A glutamate hemmed in by arginines marks the face of human galectin-12 (LGALS12) considered here as the site for a nanobody binder. Every structure and every judgement of binding below comes from computation rather than measurement.

The target sequence is: MSQPSGGRAPGTRIYSWSCPTVMSPGEKLDPIPDSFILQPPVFHPVVPYVTTIFGGLHAGKMVMLQGVVPLDAHRFQVDFQCGCSLCPRPDIAFHFNPRFHTTKPHVICNTLHGGRWQREARWPHLALRRGSSFLILFLFGNEEVKVSVNGQHFLHFRYRLPLSHVDTLGIFGDILVEAVGFLNINPFVEGSREYPAGHPFLLMSPRLEVPCSHALPQGLSPGQVIIVRGLVLQEPKHFTVSLRDQAAHAPVTLRASFADRTLAWISRWGQKKLISAPFLFYPQRFFEVLLLFQEGGLKLALNGQGLGATSMNQQALEQLRELRISGSVQLYCVHS

The starting nanobody is: QVQLQESGGGLVQPGGSLRLSCAASGFTFSEYSMYWVRQAPEKGLEWVSDIYSSGSDTWYKDSVKGRFTVSRDNAKNTLYLQMNSLKPEDAAQYYCARDSYEYYSGTEWFDYRGQGTQVTVSS

The two are predicted to dock like this:
């Protein structure tokens, strides 16, 4: 139980306490492994914003922040906290604090442990300015968090507190937040905790229609990743992600069927190859599909978990010209 | 307990120089960025300069750039502001302030300041 505090002396935090639970009483979900549950993104939260990180943080998690720096911003902070208490203040494993009062913006990072701030760390040359849109990605590795800004690596910060104790995200200060995403890293980069290829937005503008056609004017090359993020509709039948060539043949289609709860690869002749994995598409739930192109075929990841692959020769991959998504989904992001 | 004590203010003619000092105690001085802020009569606090905890980086308000130099001696727990080519608009109460790593309603970016030292520039 917590109480809001307001009108205090300088140095006093003011919270509107709200620690959401993962599941409401009386709600039933189909059994699925926790590693496949993807926390839904939050759009246009009001700052200050404090929320639970479902399942806490572990190596292999990412937090994505999309927004705008106000024209008159002085600073904002993103805190990865061990709890959401008001008094005493929670430990903060990673405090990320961009500053804009100077002509060259910079970031201060620190840790709050037992009510005491530790040694500050400073990262100059933040390529983020007042009035600009941004995408910031926090990638949590085994020993450190890495941060990218607008697709460019910016800083790393070695943990001073156990990452496994972090269960809360706080966002404060001079920031307009468009989206907060909670993702798993790309499983196709074996033994590595690297940023995903590209830095896709959580929310595309304008709103994507379904069926969605996304041009691939140069085809696809090894190392490219297609990203599809969306929400399953309330009464879903099926949906597909198809890759088509110039002749409108679809040599590869990924199909989710809700009636029999199957996920399958469909060849251009209609042959099905079932993917042996738990069915992870549920009504009104957020999903992320990654397709990694490599020599000899494609690999699939769903909600950050690698599930399978299908073969296709490299010449056929280079001749693909269209990605098409159709069926019982709403789309937030299609990126190639 | 955190204590900050400024000194070195006084009366100077336009074009003159002053060196302010700030003695710090009650915390690990070398771990904190520090600010100089000032307040002219019946005006709000104004950021003047700040310096990184190691002293490696400094920042200045545009109107003082090239005239003022912030520095620190972490062995002596002391912050300095060398003010050259002083102008009447620089007259103010000058405060040494310790950086805050927390955001609060009301946008205070420091958590402690001293009592200040007066700089007067007679025209």
């Amino acid at each position: 139980m917590s109480q809001p505090s307001g009108g205090r002396a300088p140095g006093t935090r003011i919270y509107s306490w709200s620690c959401p639970t993962v599941m409401s009483p009386g709600e039933k979900l189909d059994p699925i492994p926790d590693s496949f549950i993807l926390q839904p993104p939050v759009f246009h939260p009001v700052v200050p914003y404090v929320t639970t990180i479902f399942g806490g943080l572990h190596a292999g998690k990412m937090v994505m922040l999309q927004g705008v720096v106000p024209l008159d911003a002085h600073r904002f902070q993103v805190d990865f906290q061990c709890g959401c208490s008001l008094c005493p203040r929670p430990d903060i494993a990673f405090h990320f604090n961009p500053r804009f009062h100077t002509t060259k913006p910079h970031v201060i990072c620190n840790t709050l442990h037992g009510g005491r701030w530790q040694r500050e760390a400073r990262w100059p040359h933040l390529a983020l300015r007042r009035g600009s849109s941004f995408l910031i990605l926090f990638l949590f590795g085994n020993e450190e968090v890495k941060v990218s800004v607008n697709g460019q690596h910016f800083l790393h910060f070695r943990y001073r507190l156990p990452l496994s104790h972090v269960d809360t995200l706080g966002i404060f200060g001079d920031i307009l937040v468009e989206a907060v995403g909670f993702l798993n890293i790309n499983p196709f980069v074996e033994g590595s905790r690297e940023y995903p290829a590209g830095h896709p937005f959580l929310l595309m503008s304008p709103r994507l229609e379904v069926p969605c056609s996304h041009a691939l004017p140069q085809g696809l090359s090894p190392g490219q990743v297609i990203i599809v993020r969306g929400l399953v509709l309330q009464e879903p039948k099926h949906f597909t992600v198809s890759l088509r060539d110039q002749a409108a043949h679809a040599p590869v289609t990924l199909r989710a069927s809700f009636a029999d709860r199957t996920l399958a690869w469909i060849s251009r002749w209609g042959q099905k190859k079932l993917i042996s994995a738990p069915f992870l598409f549920y009504p009104q739930r957020f999903f992320e599909v990654l397709l990694l192109f490599q020599e000899g075929g494609l690999k699939l990841a769903l909600n950050g978990q690698g599930l399978g692959a299908t073969s296709m020769n490299q010449q056929a991959l280079e001749q693909l010209r269209e990605l098409r998504i159709s069926g019982s989904v709403q789309l937030y992001c299609v990126h190639s | 307990q955190v204590q900050l004590q400024e000194s070195g203010g006084g009366l100077v003619q336009p074009g003159g120089s002053l060196r302010l000092s700030c003695a710090a105690s009650g915390f690990t001085f070398s771990e904190y960025s520090m600010y100089w802020v000032r307040q002219a009569p019946e005006k709000g606090l104004e950021w003047v300069s700040d310096i990184y905890s190691s002293g490696s980086d400094t920042w200045y308000k545009d109107s003082v750039k090239g005239r003022f130099t912030v520095s620190r001696d972490n062995a002596k727990n002391t912050l300095y502001l060398q003010m050259n080519s002083l102008k009447p608009e620089d007259a103010a109460q000058y405060y040494c302030a310790r950086d805050s790593y927390e955001y609060y309603s009301g946008t205070e970016w420091f958590d402690y300041r001293g009592q200040g030292t007066q700089v007067t520039v007679s025209s």

Numbering is sequential along each chain, following no antibody scheme. The target's glutamate, Glu120, is hydrogen-bonded by binder Ser33 in CDR1, Ser53 in CDR2 and Tyr101 in CDR3. Each candidate derives from, and is compared with, the baseline, meaning the best design so far.

The first candidate is Glu108Asp/Trp109Ser, in CDR3, where Glu108 grazes target Arg75 and Trp109 lies against target His74 and Arg75, hydrogen-bonding to the histidine. Introduced into this binder, the pair is a large setback for predicted binding. No reliable pose emerges. Loss of the indole's broad surface is a plausible cause, although the edits are not separated.

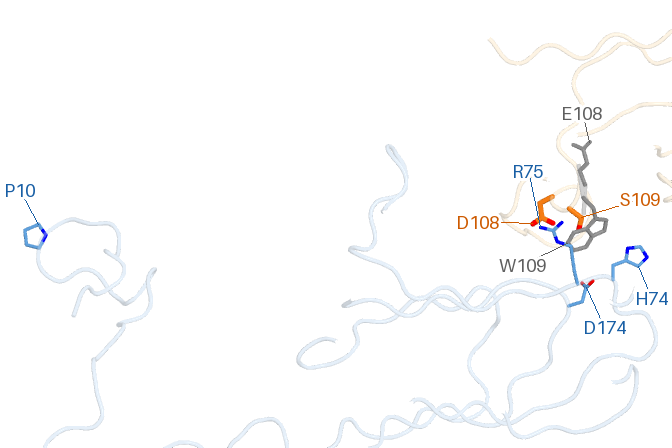
Glu108Asp/Trp109Ser near target His74 and Arg75, with old side chains gray, new ones orange and target residues blue. Here and below, any dashes link polar atoms that lie close in one sampled model; the description keeps to bonds found in a majority of the models.

Trp59Tyr/Thr107Lys alters a CDR2 tryptophan resting on target Thr102, His106 and Arg122, and a CDR3 threonine without a steady partner. Here the computed call is that binding is sharply up, and this becomes the baseline. Tyr59 lies against target Thr102, Lys104 and His106, while binder Glu31, Tyr32 and Tyr52 gain packing on target Arg119, Trp117 and Ile108, respectively. The smaller ring may let the loops settle closer.

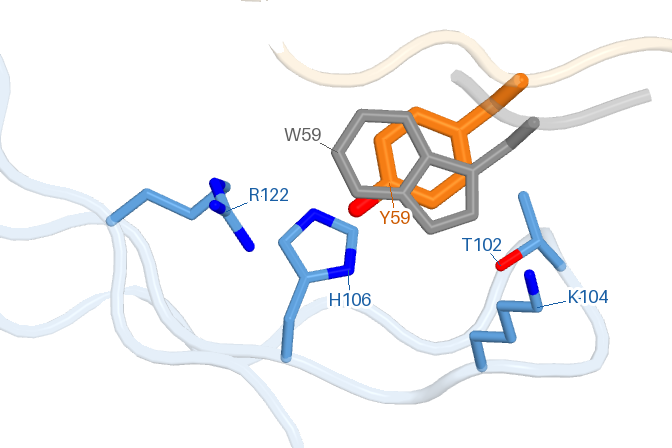
Trp59Tyr beside target Thr102, Lys104, His106 and Arg122.

Ser33Lys replaces the CDR1 serine whose backbone and side chain both bond to target Glu120. Per the model, it probably lowers affinity greatly. The binder can no longer be placed with confidence. Although its charge complements glutamate, lysine is presumably too long for this spot and may be repelled by the surrounding arginines.

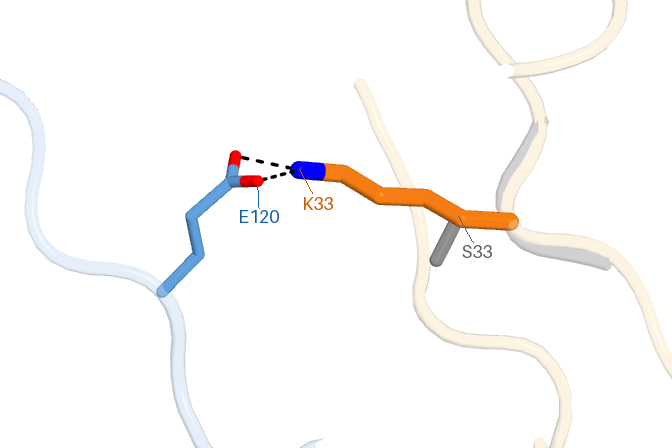
Ser33Lys at target Glu120, with the old binder superimposed on the new pose.

Ser30Asp/Lys107Thr changes a CDR1 serine that brushes target Arg119 and reverts the unengaged lysine. In this binder, the pair is a slight improvement for predicted binding and is carried forward. Asp30 forms a salt bridge and a backbone hydrogen bond with that arginine, a likely source of the gain. Lys107 appears dispensable, which points to Tyr59 for the earlier advance.

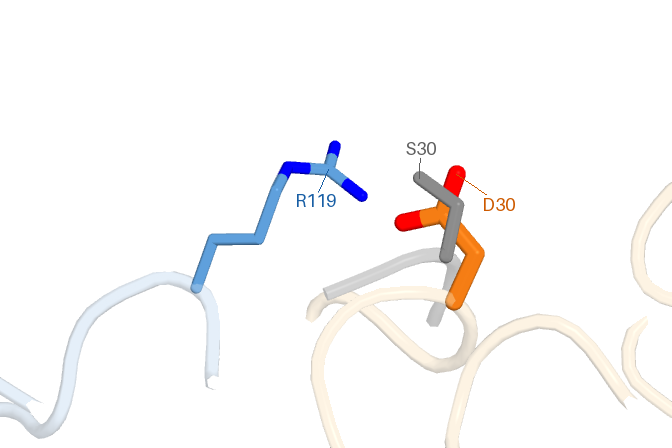
Ser30Asp beside target Arg119.

Asp30Ser/Tyr52Trp/Ser105Pro edits the partner of target Arg119, a CDR3 serine without lasting contacts, and a CDR2 tyrosine. That tyrosine sits against target Ile108, Glu120, Ala121 and Arg122, bonding to the backbone of Glu120 and Arg122. The call is that modelled binding is far down. The pose moves, Ser30 and Pro105 hold nothing, and Trp52 meets target His106, Arg122 and Pro124 without the hydrogen bonds. Both the lost hydroxyl and the lost salt bridge may contribute.

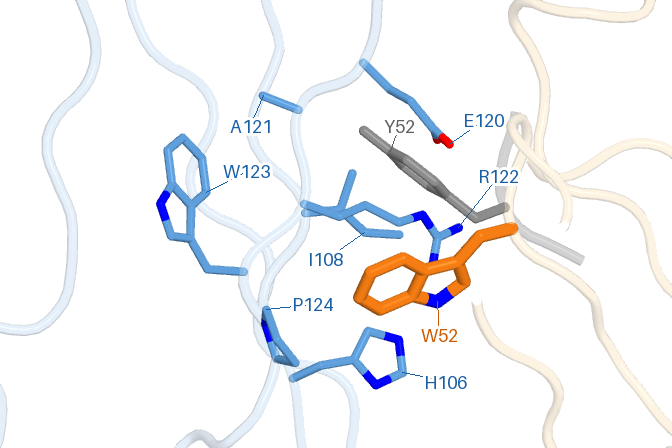
Tyr52Trp among target His106, Ile108, Glu120, Arg122 and Pro124.

Ser100Thr/Ser105Pro/Tyr112Val lies within CDR3, where Ser100 hydrogen-bonds to target Arg75 and Trp117, Ser105 is free, and Tyr112 skims target Arg8. According to the model, it probably leaves affinity unaltered, and the baseline stands. Thr100 keeps the bonds, consistent with its retained hydroxyl, while Pro105 just reaches target Pro48 and Val112 has no steady partner.

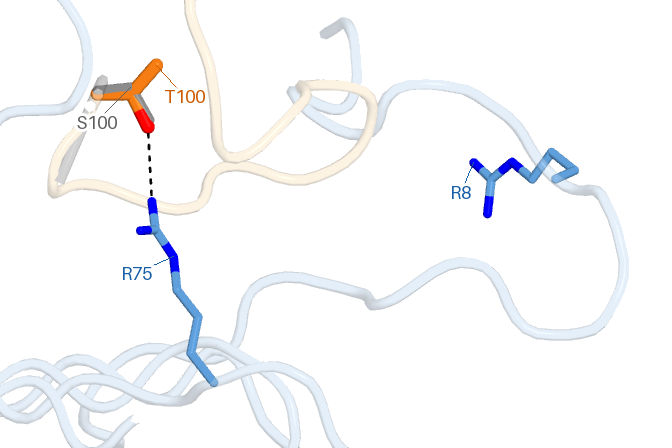
Ser100Thr near target Arg8 and Arg75.

Asp30Ser/Tyr103Trp/Ser105Pro revisits the salt-bridging aspartate and the free serine, along with CDR3 Tyr103, which covers target Gly173 and Asp174 and bonds through its backbone to target Gln77. Together these edits are a setback for predicted binding. In a shifted pose, Trp103 rests on target Phe172 and Gly173 without that bond, and neither Ser30 nor Pro105 engages. The missing acid and the bulkier ring are both possible causes.

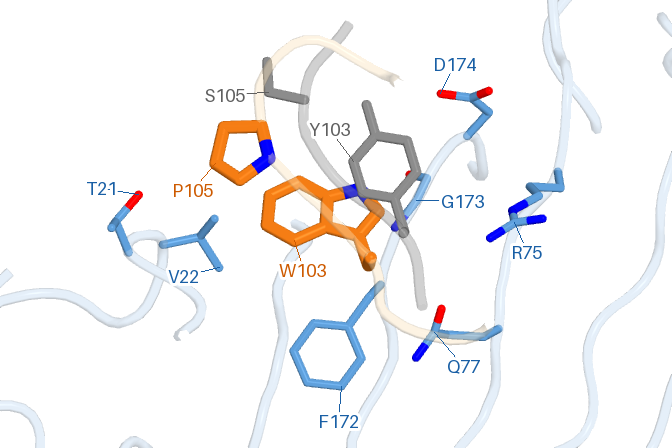
Tyr103Trp/Ser105Pro near target Gln77, Phe172, Gly173 and Asp174.

Tyr101Asn/Tyr104Gln/Trp109Tyr exchanges three CDR3 aromatics. Tyr101 lies against target Ile108, Trp117 and Glu120, Tyr104 grazes target Thr12 and Arg13, and Trp109 covers target His74 and Arg75. The computed call is flat binding, so the edits are dropped. The pose adjusts, with Asn101 keeping a backbone bond to target His95 and adding a hydrogen bond to target Asn110. Gln104 is unengaged, and Tyr109 takes over the tryptophan's partners. New polar contacts may offset the lost packing.

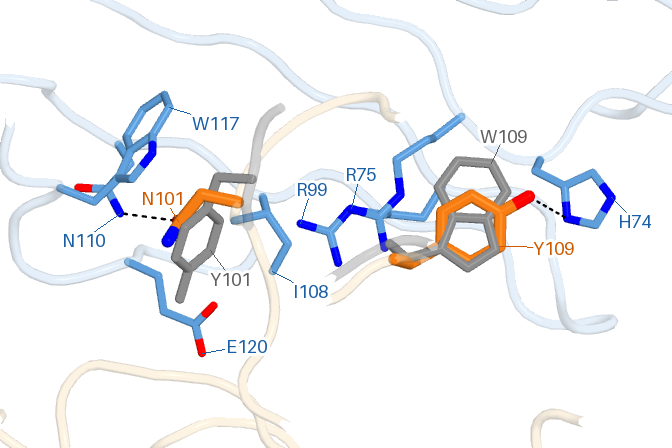
Tyr101Asn/Trp109Tyr among target His74, Arg75, Asn110, Trp117 and Glu120.

Ser100Ile/Tyr104Asp/Trp109Gln replaces the hydroxyl bonded to target Arg75, the lightly engaged tyrosine, and the ring over target His74 and Arg75. Per the model, it probably weakens affinity severely. No dependable pose is found. Stripping both a hydrogen-bond partner and an aromatic face from that arginine could explain this, though no edit is tested alone.

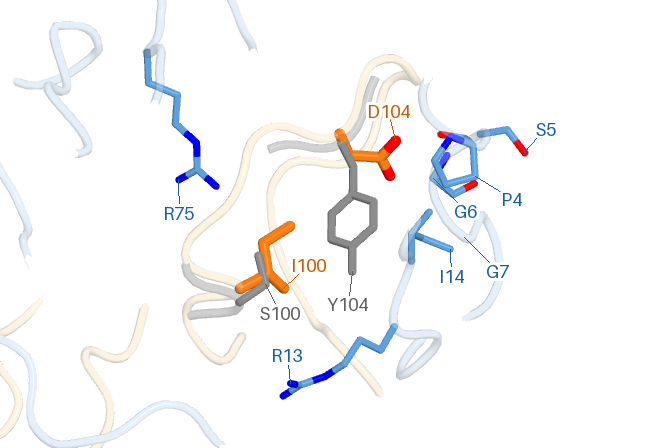
Ser100Ile/Tyr104Asp near target Arg13, Ile14 and Arg75.

Tyr104Trp/Ser105Pro/Tyr112Val changes the free serine and the CDR3 tyrosines that only brush target Arg8, Thr12 and Arg13. Introduced together, the edits slightly improve predicted binding and form the new baseline. Trp104 settles against target Tyr15, which Pro105 grazes, while Val112 stays clear. Since the proline and valine brought no gain alongside Ser100Thr, the larger aromatic surface is the likeliest contributor.

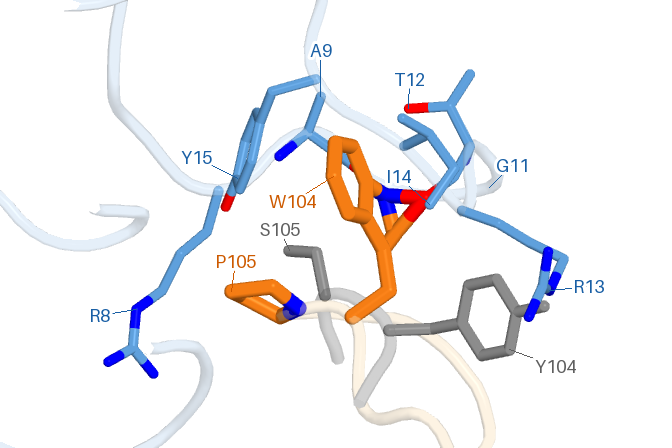
Tyr104Trp/Ser105Pro beside target Thr12, Arg13 and Tyr15.

Thr28Glu/Trp104Tyr alters a CDR1 threonine hydrogen-bonded to target Arg116 and the tryptophan on target Tyr15. The call here is that modelled binding is flat, and the baseline is kept. Glu28 scarcely reaches the arginine, forming no salt bridge, and Tyr104 only skims target Arg89. The contacts do not explain why these losses cost so little.

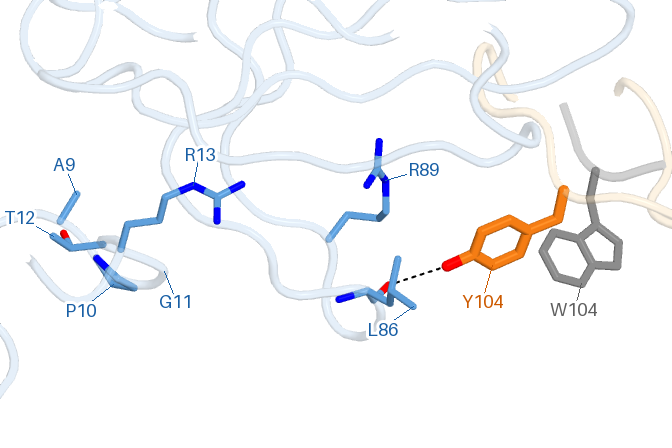
Trp104Tyr near target Thr12, Arg13, Leu86 and Arg89.

Ser100Thr, now alone, adds a methyl group to the serine bonded to target Arg75. By the model's estimate it probably does not alter affinity, and it is not adopted. Thr100 preserves the bond and adds packing against target Ile14, suggesting that either small hydroxyl residue serves.

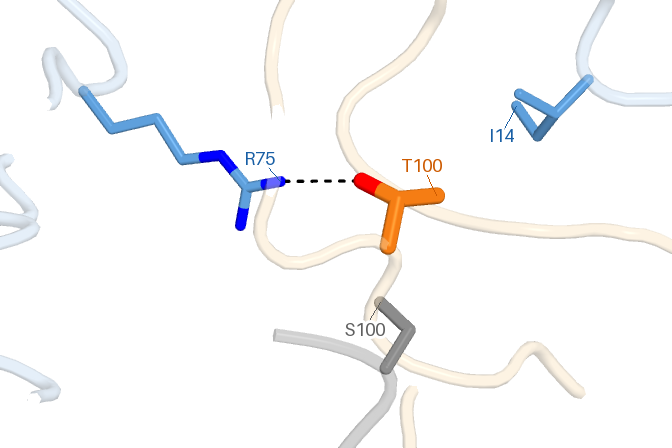
Ser100Thr with target Ile14 and Arg75.

Ser100Thr/Trp104Ser/Thr107Lys combines that edit with changes to the ring on target Tyr15 and the unengaged threonine. In this binder, the combination is a setback for expected binding. The pose shifts, Thr100 bonds through its backbone to target Trp117, and Ser104 and Lys107 find no stable partners. Because Thr100 alone is neutral and Lys107 was tolerated earlier, suspicion falls mainly on the lost ring.

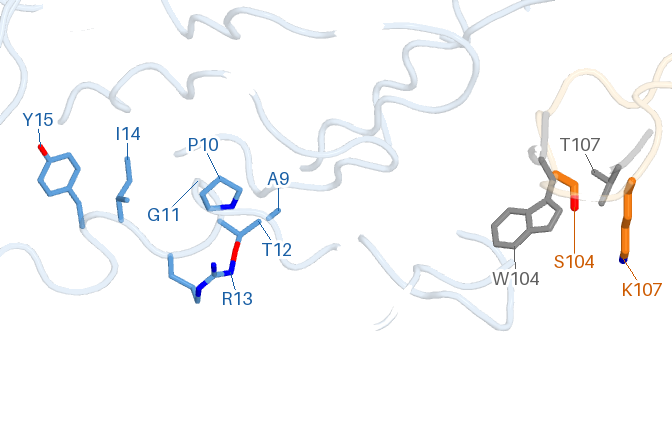
Trp104Ser/Thr107Lys near target Arg13, Ile14 and Tyr15.

Trp104Tyr/Glu108Asn edits the same partner of target Tyr15 and a CDR3 glutamate with no lasting contact. The computed call is that binding is slightly down. Tyr104 again only brushes target Arg89, and Asn108 stays free. Reduced packing, or less negative charge near a basic surface, may account for the dip.

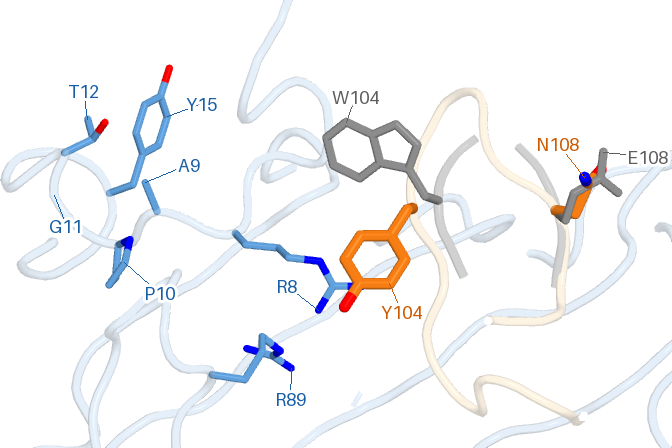
Trp104Tyr/Glu108Asn near target Arg8, Tyr15 and Arg89.

The best design overall carries Ser30Asp/Trp59Tyr/Tyr104Trp/Ser105Pro/Tyr112Val. Its interface is confidently modelled, and its predicted binding is far better than that of the starting nanobody.

Its sequence is: QVQLQESGGGLVQPGGSLRLSCAASGFTFDEYSMYWVRQAPEKGLEWVSDIYSSGSDTYYKDSVKGRFTVSRDNAKNTLYLQMNSLKPEDAAQYYCARDSYEYWPGTEWFDVRGQGTQVTVSS

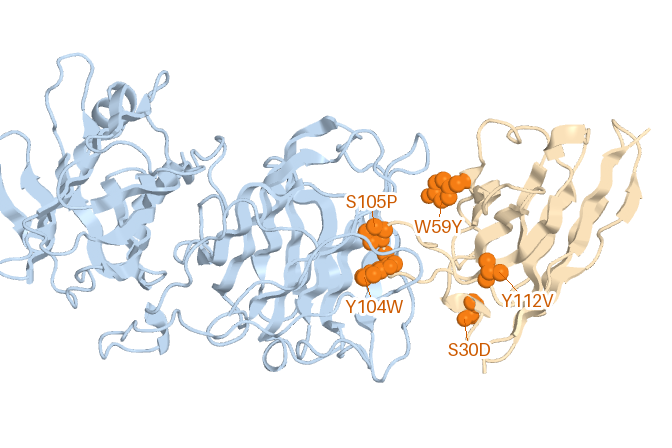
The final complex, with the target pale blue, the binder pale orange and side chains that differ from the start as orange spheres.

The predictions favor a binder that surrounds target Glu120 with hydroxyl groups and meets the site's arginines with acids. Binder Ser33, Ser53 and Tyr101 supply the hydroxyls, although a candidate with Asn101 holds level, and Tyr52 bonds to the target backbone there. Binder Asp30 and Glu31 pair with target Arg119, Asp57 with target Arg122, Asp99 with target Arg75 and Arg99, and Glu102 with target Arg89. Of these acids, only position 30 is varied.

The favored ring size depends on position, with tyrosine at binder 52, 59 and 103, tryptophan or tyrosine at 109, and an aromatic at 104, where tryptophan has at most a slight edge. Position 100 accepts serine or threonine. The clearest thing to avoid is lysine at binder 33. With less certainty, because the edits come in groups, the predictions also disfavor tryptophan at 52 or 103, isoleucine at 100, and the loss of the acid at 30 or the ring at 109.